# Side-chain swaps in a nanobody against FD146_2238

The target was FD146_2238, a nucleoid-associated protein from Chloroflexota. The binding site covered a helical surface of mixed acidic and hydrophobic residues, together with a neighbouring strand and glycine-containing loop. The binder was a nanobody of 117 residues. All structures and effects described here came from computation, and none was measured in an experiment.

Target sequence: MAKGFNRPAGGGQGGMMQQLQRLQQQMAEGQEKLAQETVTATAGGGAVKVTMTGDQKCQSVTIDPALLKDADAEMLQDLVLAAVNLALDQSRELQEKVMGPLAGGLPF

Starting nanobody sequence: EVQLVESGGGLVQPGGSLTLSCAASGFTFSDYDTAWYRQAPGKKRELVAFISPDGRARYMKSVKGRFTISRDNAKNSVYLQMNSLRAEDTAVYYCAAENYLTGEDYWGQGTLVTVSS

Predicted structure:
Amino acid sequence: MAKGFNRPAGGGQGGMMQQLQRLQQQMAEGQEKLAQETVTATAGGGAVKVTMTGDQKCQSVTIDPALLKDADAEMLQDLVLAAVNLALDQSRELQEKVMGPLAGGLPF
Amino acid sequence: EVQLVESGGGLVQPGGSLTLSCAASGFTFSDYDTAWYRQAPGKKRELVAFISPDGRARYMKSVKGRFTISRDNAKNSVYLQMNSLRAEDTAVYYCAAENYLTGEDYWGQGTLVTVSS
């Protein structure tokens, strides 16, 4: 392996390499956490619920059957829109909470 | 301390009217959607109407045309004008505030409306 060379080396570079390896491990743990942890956003007092992972994969949508029976299309559309947007915002907040400290350790 | 306090409930005859009020404190009211819910004995709590911070109102079909939701952001208050009341409107009515940007929900303790001869 050459690398241009990634030498383990010498006091300054060896300390940087250990910091980079620890940061890489923390980022991998953070990404795994984001894929498994969820947020749940609601609208209409829980009549619409959207559950989303921290990496923004929607896992479920539930709609209370009573809402479907008695709401018109505009009411349902407004509630679904609200729940989806809130779930996206909460997922981004979870991502920033988990990954934000790690980004502060990276060179920009 | 966050509070939502409902008032205006009472006993009324079929065909009558009531106005419910909800006074909010302890949070930035103008950032929240607000809504009225009701729960009749033995039933699940159900949405009645909601109103956005900019005044867009939506109603369930069972109350559309009879109920009007309104809000006054300067007074941190939301109102439900209930007209043409029917026995099926008998319930505890709850005020709620919902912030879709933060996911915070706040609920009042309810006010009883009884529609009976």

Numbering ran sequentially along each chain, without an antibody scheme. In the starting model, the nanobody's framework met target G44, G45 and several residues from L67 to M75. CDR2 faced target E74, M75, D78 and L79, while CDR3 reached target G45, A82 and L86. Each variant was built on and compared with the parent sequence, meaning the best design up to that point.

## The CDR loops against the helical surface

For this binder, D31→L/Y100→Q/L101→I was predicted to help binding. Binder Y100 had rested against target A82 and L86, whereas glutamine kept only A82. Position 31 in CDR1 had no lasting contact before or after, and either residue at 101 merely brushed target L86 and D89. These contacts did not explain the gain, and no single swap could be credited. This variant became the parent sequence.

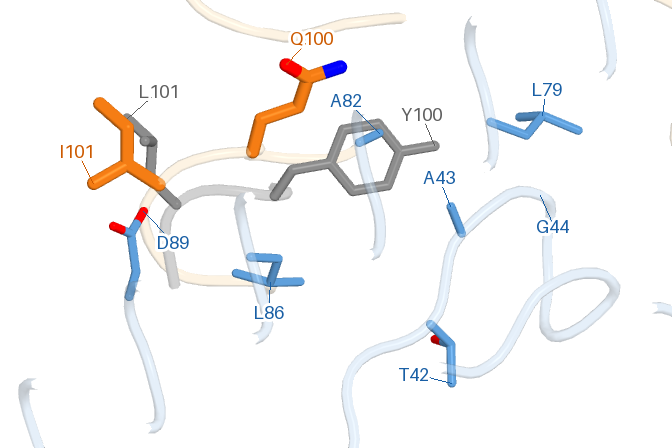
Y100→Q and L101→I near target A43, G44, A82, L86 and D89, with old side chains in gray, new ones in orange and target residues in blue. Throughout, dashed lines are the polar contacts of just the one model drawn; the text counts only contacts that most of the models share.

The computed outcome of R56→N/R58→H/Y59→I for engagement of the target was a large loss. Both CDR2 arginines had formed salt bridges with target D78, and R58 had also lain against target E74 and M75. Binder Y59 had only grazed M75. The variant could not be placed reliably on the target, plausibly because it had lost two positive charges facing an acidic patch.

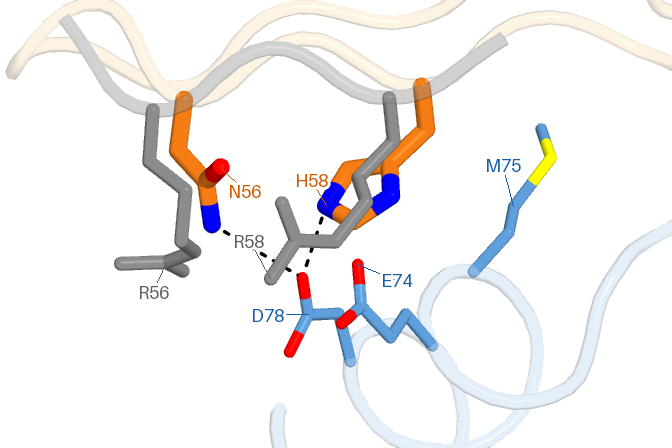
R58→H and R56→N beside target E74, M75 and D78.

Once F50→L/Y59→R/T102→V was made, the binder was expected to grip the target about as tightly as the parent sequence did. Leucine at 50 kept the phenylalanine's hydrophobic contacts with target M75 and L79 but no longer reached D78, suggesting that a smaller nonpolar group could serve there. Binder positions 59 and 102 still only skimmed target M75 and L86, respectively. The swaps were not kept.

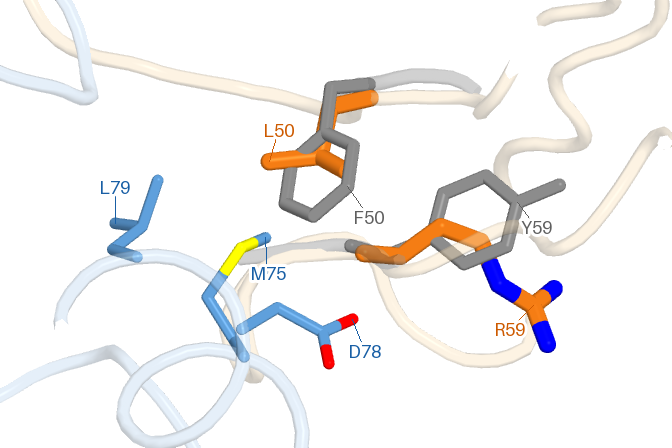
F50→L and Y59→R beside target M75, D78 and L79.

Modelled engagement of the target by the R58→N/E98→R/I101→T variant waned sharply, and no dependable bound arrangement emerged. In the parent sequence, E98 had lightly touched target G44 and G45, and I101 had been similarly marginal. Removing the salt bridge from binder R58 to target D78 seemed the likeliest cause, although the charge reversal at 98 could have contributed.

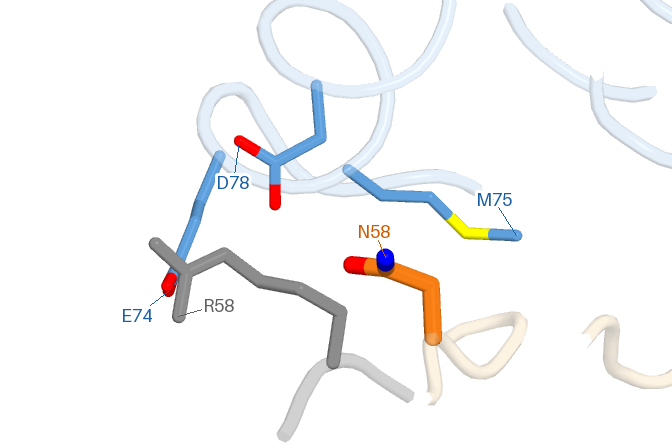
R58→N beside target E74, M75 and D78.

## CDR3 positions 100 and 98

The Q100→W variant was predicted to bind about as strongly as the parent sequence. Tryptophan covered target L86 as well as A82, where glutamine had met only A82. Extra hydrophobic coverage was apparently not enough in itself, and Q100 stayed.

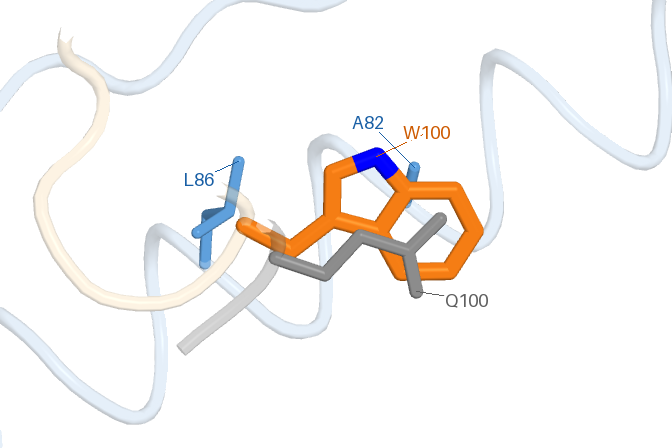
Q100→W beside target A82 and L86.

For this binder, E98→N hindered predicted binding. Glutamate had only skirted target G44 and G45, while asparagine sat against target T42 and hydrogen-bonded to both its backbone and its side chain. The nanobody also shifted, and its Q100 gained contact with target L86. The shift may have cost more than the new bonds returned, and the swap was dropped.

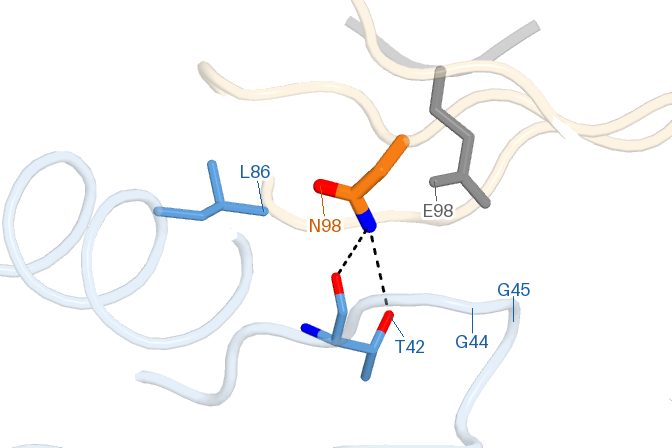
E98→N with target T42, G44, G45 and L86.

## CDR2 position 58 and the surrounding loops

The predicted result of R58→I/E98→Q was a heavy loss of engagement, with no trustworthy placement of the nanobody. Isoleucine might have offered a nonpolar surface to target M75, but it could not replace the arginine's charge pairing with target D78. The effect of changing binder E98, at the edge of the target's glycine loop, could not be separated out.

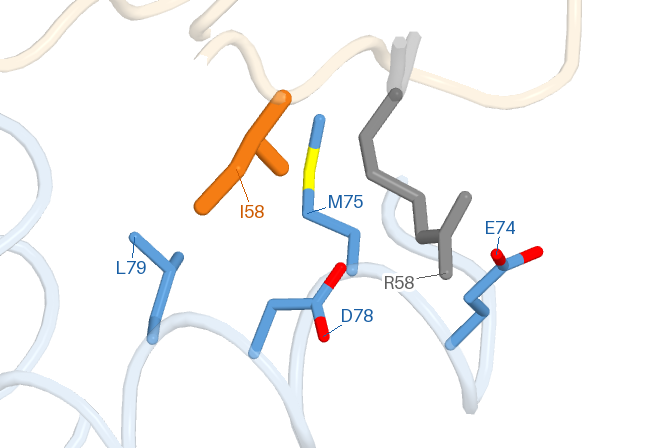
R58→I beside target E74, M75, D78 and L79.

With R58→H/T102→V in place, the binder was expected to hold the target far more loosely than the parent sequence did, and its position was again uncertain. Binder T102 had hardly met target L86, and valine there had been tolerated in an earlier combination, so suspicion fell on position 58. Histidine, shorter than arginine and mostly uncharged, was probably a poor partner for target D78.

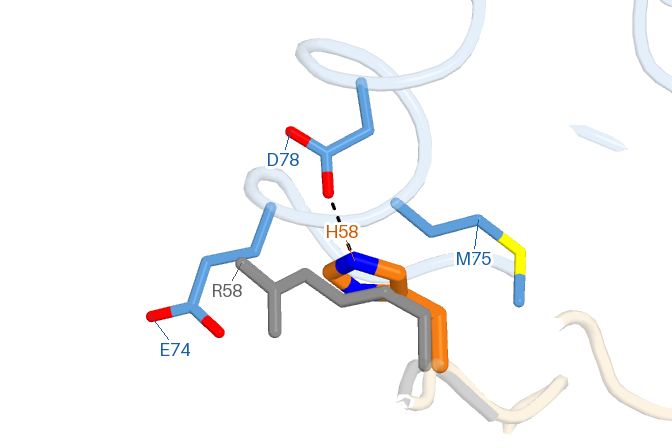
R58→H beside target E74, M75 and D78.

Computed engagement by the T34→M/I101→N variant intensified. Position 34 in CDR1 made no persistent target contact in either form, and asparagine at 101 brushed target L86 and D89 just as isoleucine had. The contacts left the gain unexplained, though better packing within the nanobody or a more suitable polar residue at the rim was possible. Both swaps entered the parent sequence.

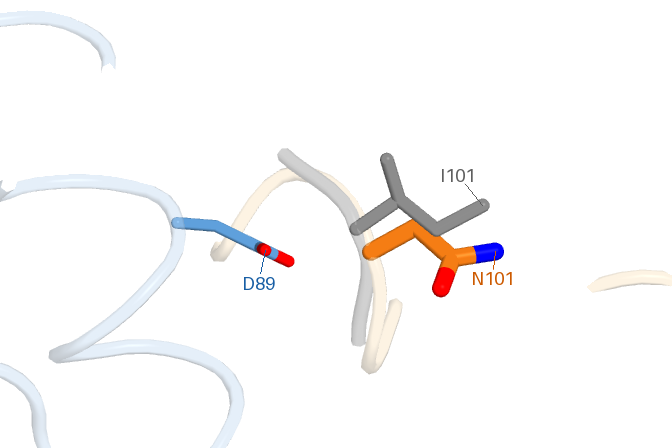
I101→N beside target D89.

The F50→Y/R58→Y variant was predicted to bind far less strongly, and it yielded no reliable complex. Binder F50 had covered target M75, D78 and L79, next to the salt bridge between binder R58 and target D78. The swaps added a hydroxyl to a largely nonpolar contact and removed a positive charge, and either could have hurt.

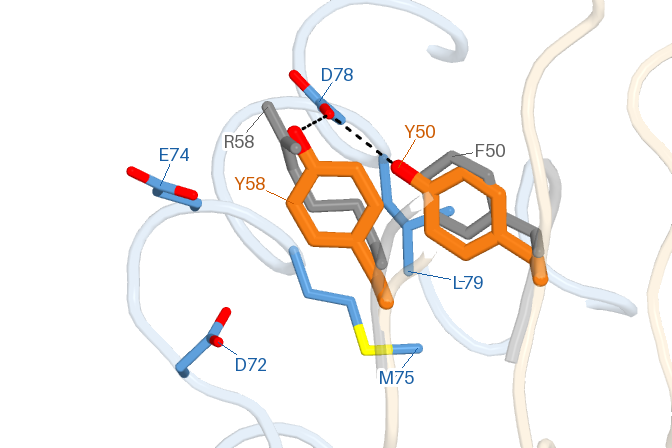
R58→Y and F50→Y beside target D72, E74, M75, D78 and L79.

## The CDR3 tip and the residues facing target D78

In this background, Q100→Y helped modelled binding. By this stage the glutamine only grazed target L86 and D89. Tyrosine, the starting residue at this position, settled against target A43 and A82 and hydrogen-bonded to the backbone of target G44. A ring tipped with a hydroxyl appeared well suited to spanning helix and loop. This variant became the parent sequence, a reminder that not every swap in a favourable combination need be worth keeping.

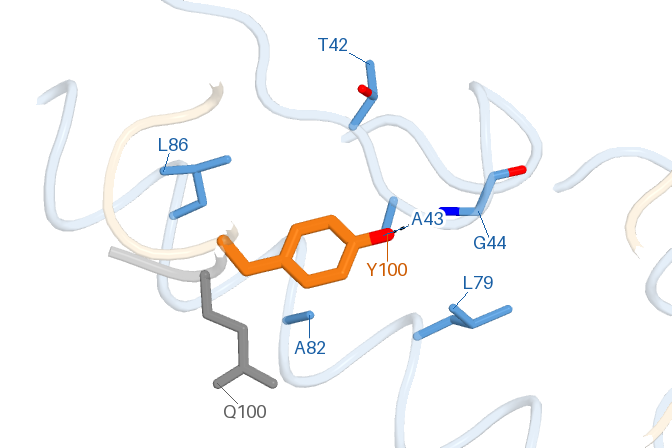
Q100→Y among target T42, A43, G44, L79, A82 and L86.

The computed outcome of G103→T was a large loss. Glycine had been just within reach of target L86, and threonine made no stable contact, but binder Y100 lost its hydrogen bond to target G44. Glycine may have allowed a CDR3 backbone shape that the branched threonine could not adopt.

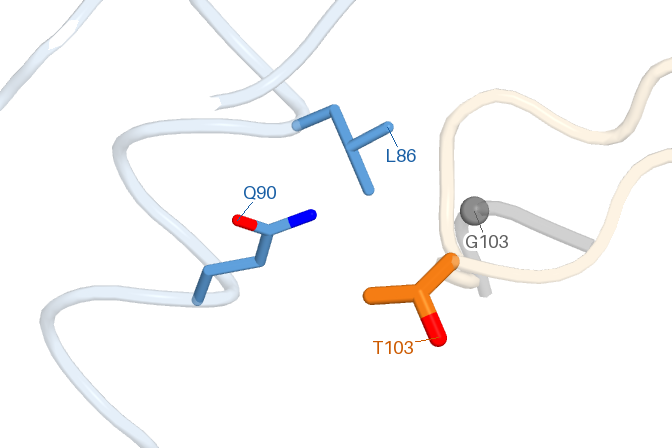
G103→T near target L86 and Q90.

Once R56→K was made, the predicted grip was about as tight as that of the parent sequence. Lysine preserved the salt bridge to target D78, although binder F50 lost its contact with that residue. Either positive side chain seemed adequate here, and the parent sequence kept R56.

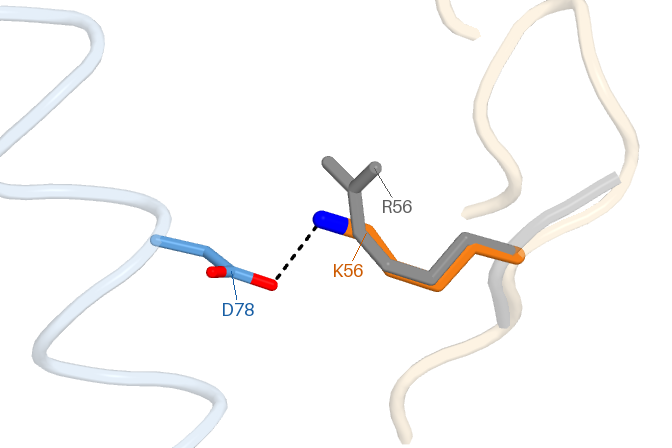
R56→K beside target D78.

Modelled engagement by the Y100→E/N101→G/D105→E variant waned. Glutamate at 100 still met target A82 but gave up the tyrosine's contact with target A43 and its bond to G44. Position 101 remained peripheral, and binder E105 came faintly into touch with target T42 and G45, where aspartate had made no steady contact. Losing the tyrosine was the most likely cost.

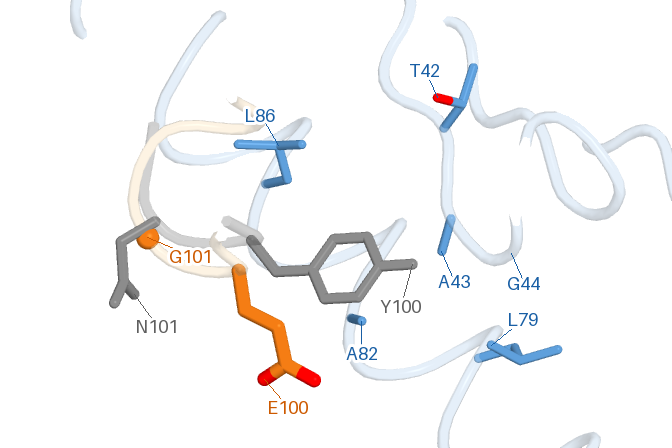
Y100→E and N101→G near target T42, A43, G44, A82 and L86.

The R58→K/Y100→R/T102→A variant was expected to bind much less strongly. Lysine at 58 touched only target M75, and the salt bridges to target D78 from both 58 and 56 disappeared. Arginine at 100 retained only target A82, while position 102 still skimmed target L86. Both patches were disturbed, so blame could not be assigned, but positive charge alone did not reproduce the contacts of R58.

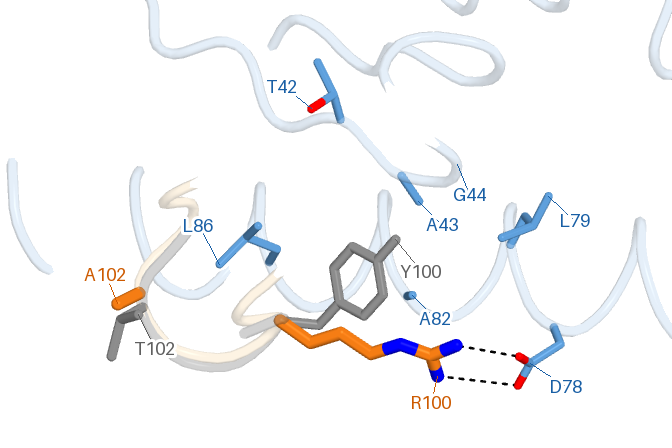
Y100→R and T102→A near target A43, G44, D78, A82 and L86.

For this binder, Y100→E alone severely hindered predicted binding. The tyrosine's contacts with target A43, G44 and A82 gave way to a glancing touch on L86. A negative side chain probably suited this largely nonpolar spot poorly. The loss exceeded that of the earlier variant containing E100, suggesting that its companion swaps had partly compensated.

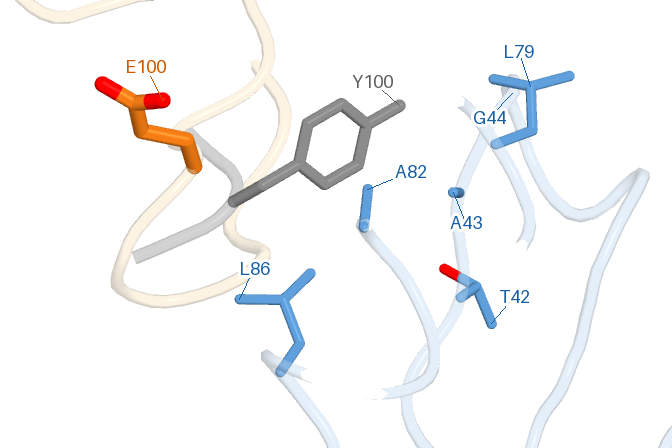
Y100→E among target T42, A43, G44, L79, A82 and L86.

## The whole interface

The best design was the parent sequence produced by Q100→Y. It differed from the start by D31→L/T34→M/L101→N and was predicted to bind far better, with moderate confidence in the modelled interface. None of these residues made a firm target contact, so their effect was presumably indirect.

Final nanobody sequence: EVQLVESGGGLVQPGGSLTLSCAASGFTFSLYDMAWYRQAPGKKRELVAFISPDGRARYMKSVKGRFTISRDNAKNSVYLQMNSLRAEDTAVYYCAAENYNTGEDYWGQGTLVTVSS

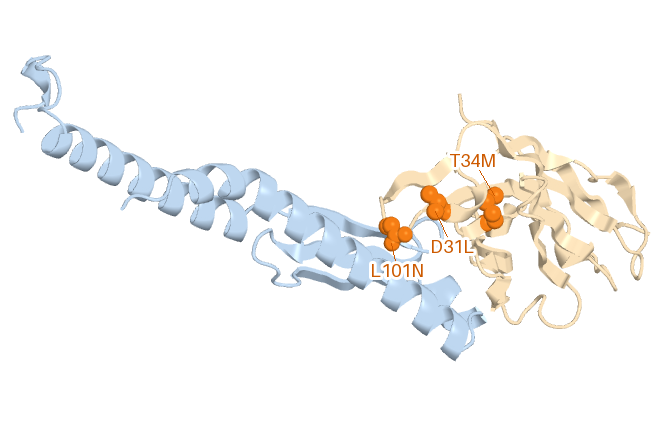
The final complex, with the target in pale blue, the binder in pale orange and side chains that differ from the start as orange spheres.

The framework supplied much of the final interface, though no variant tested it. Binder Y37 hydrogen-bonded to the backbone of target G44 and G45, binder W107 lay against target G45, and binder L47 and M60 covered target M75. Binder K61 and S62 hydrogen-bonded to target D70, while binder K44 and K64 paired with target D64 and D72, respectively.

In CDR2, the predictions favored arginine at 58 and a positive residue at 56 facing target D78, with a nonpolar side chain at 50 over target M75 and L79. In CDR3, they favored tyrosine at 100 between target A43, G44 and A82, glycine at 103, and glutamate at 98, which bonded to the target G45 backbone in the final model. They argued against glutamate at 100, threonine at 103, asparagine at 98 and every tested combination that replaced R58.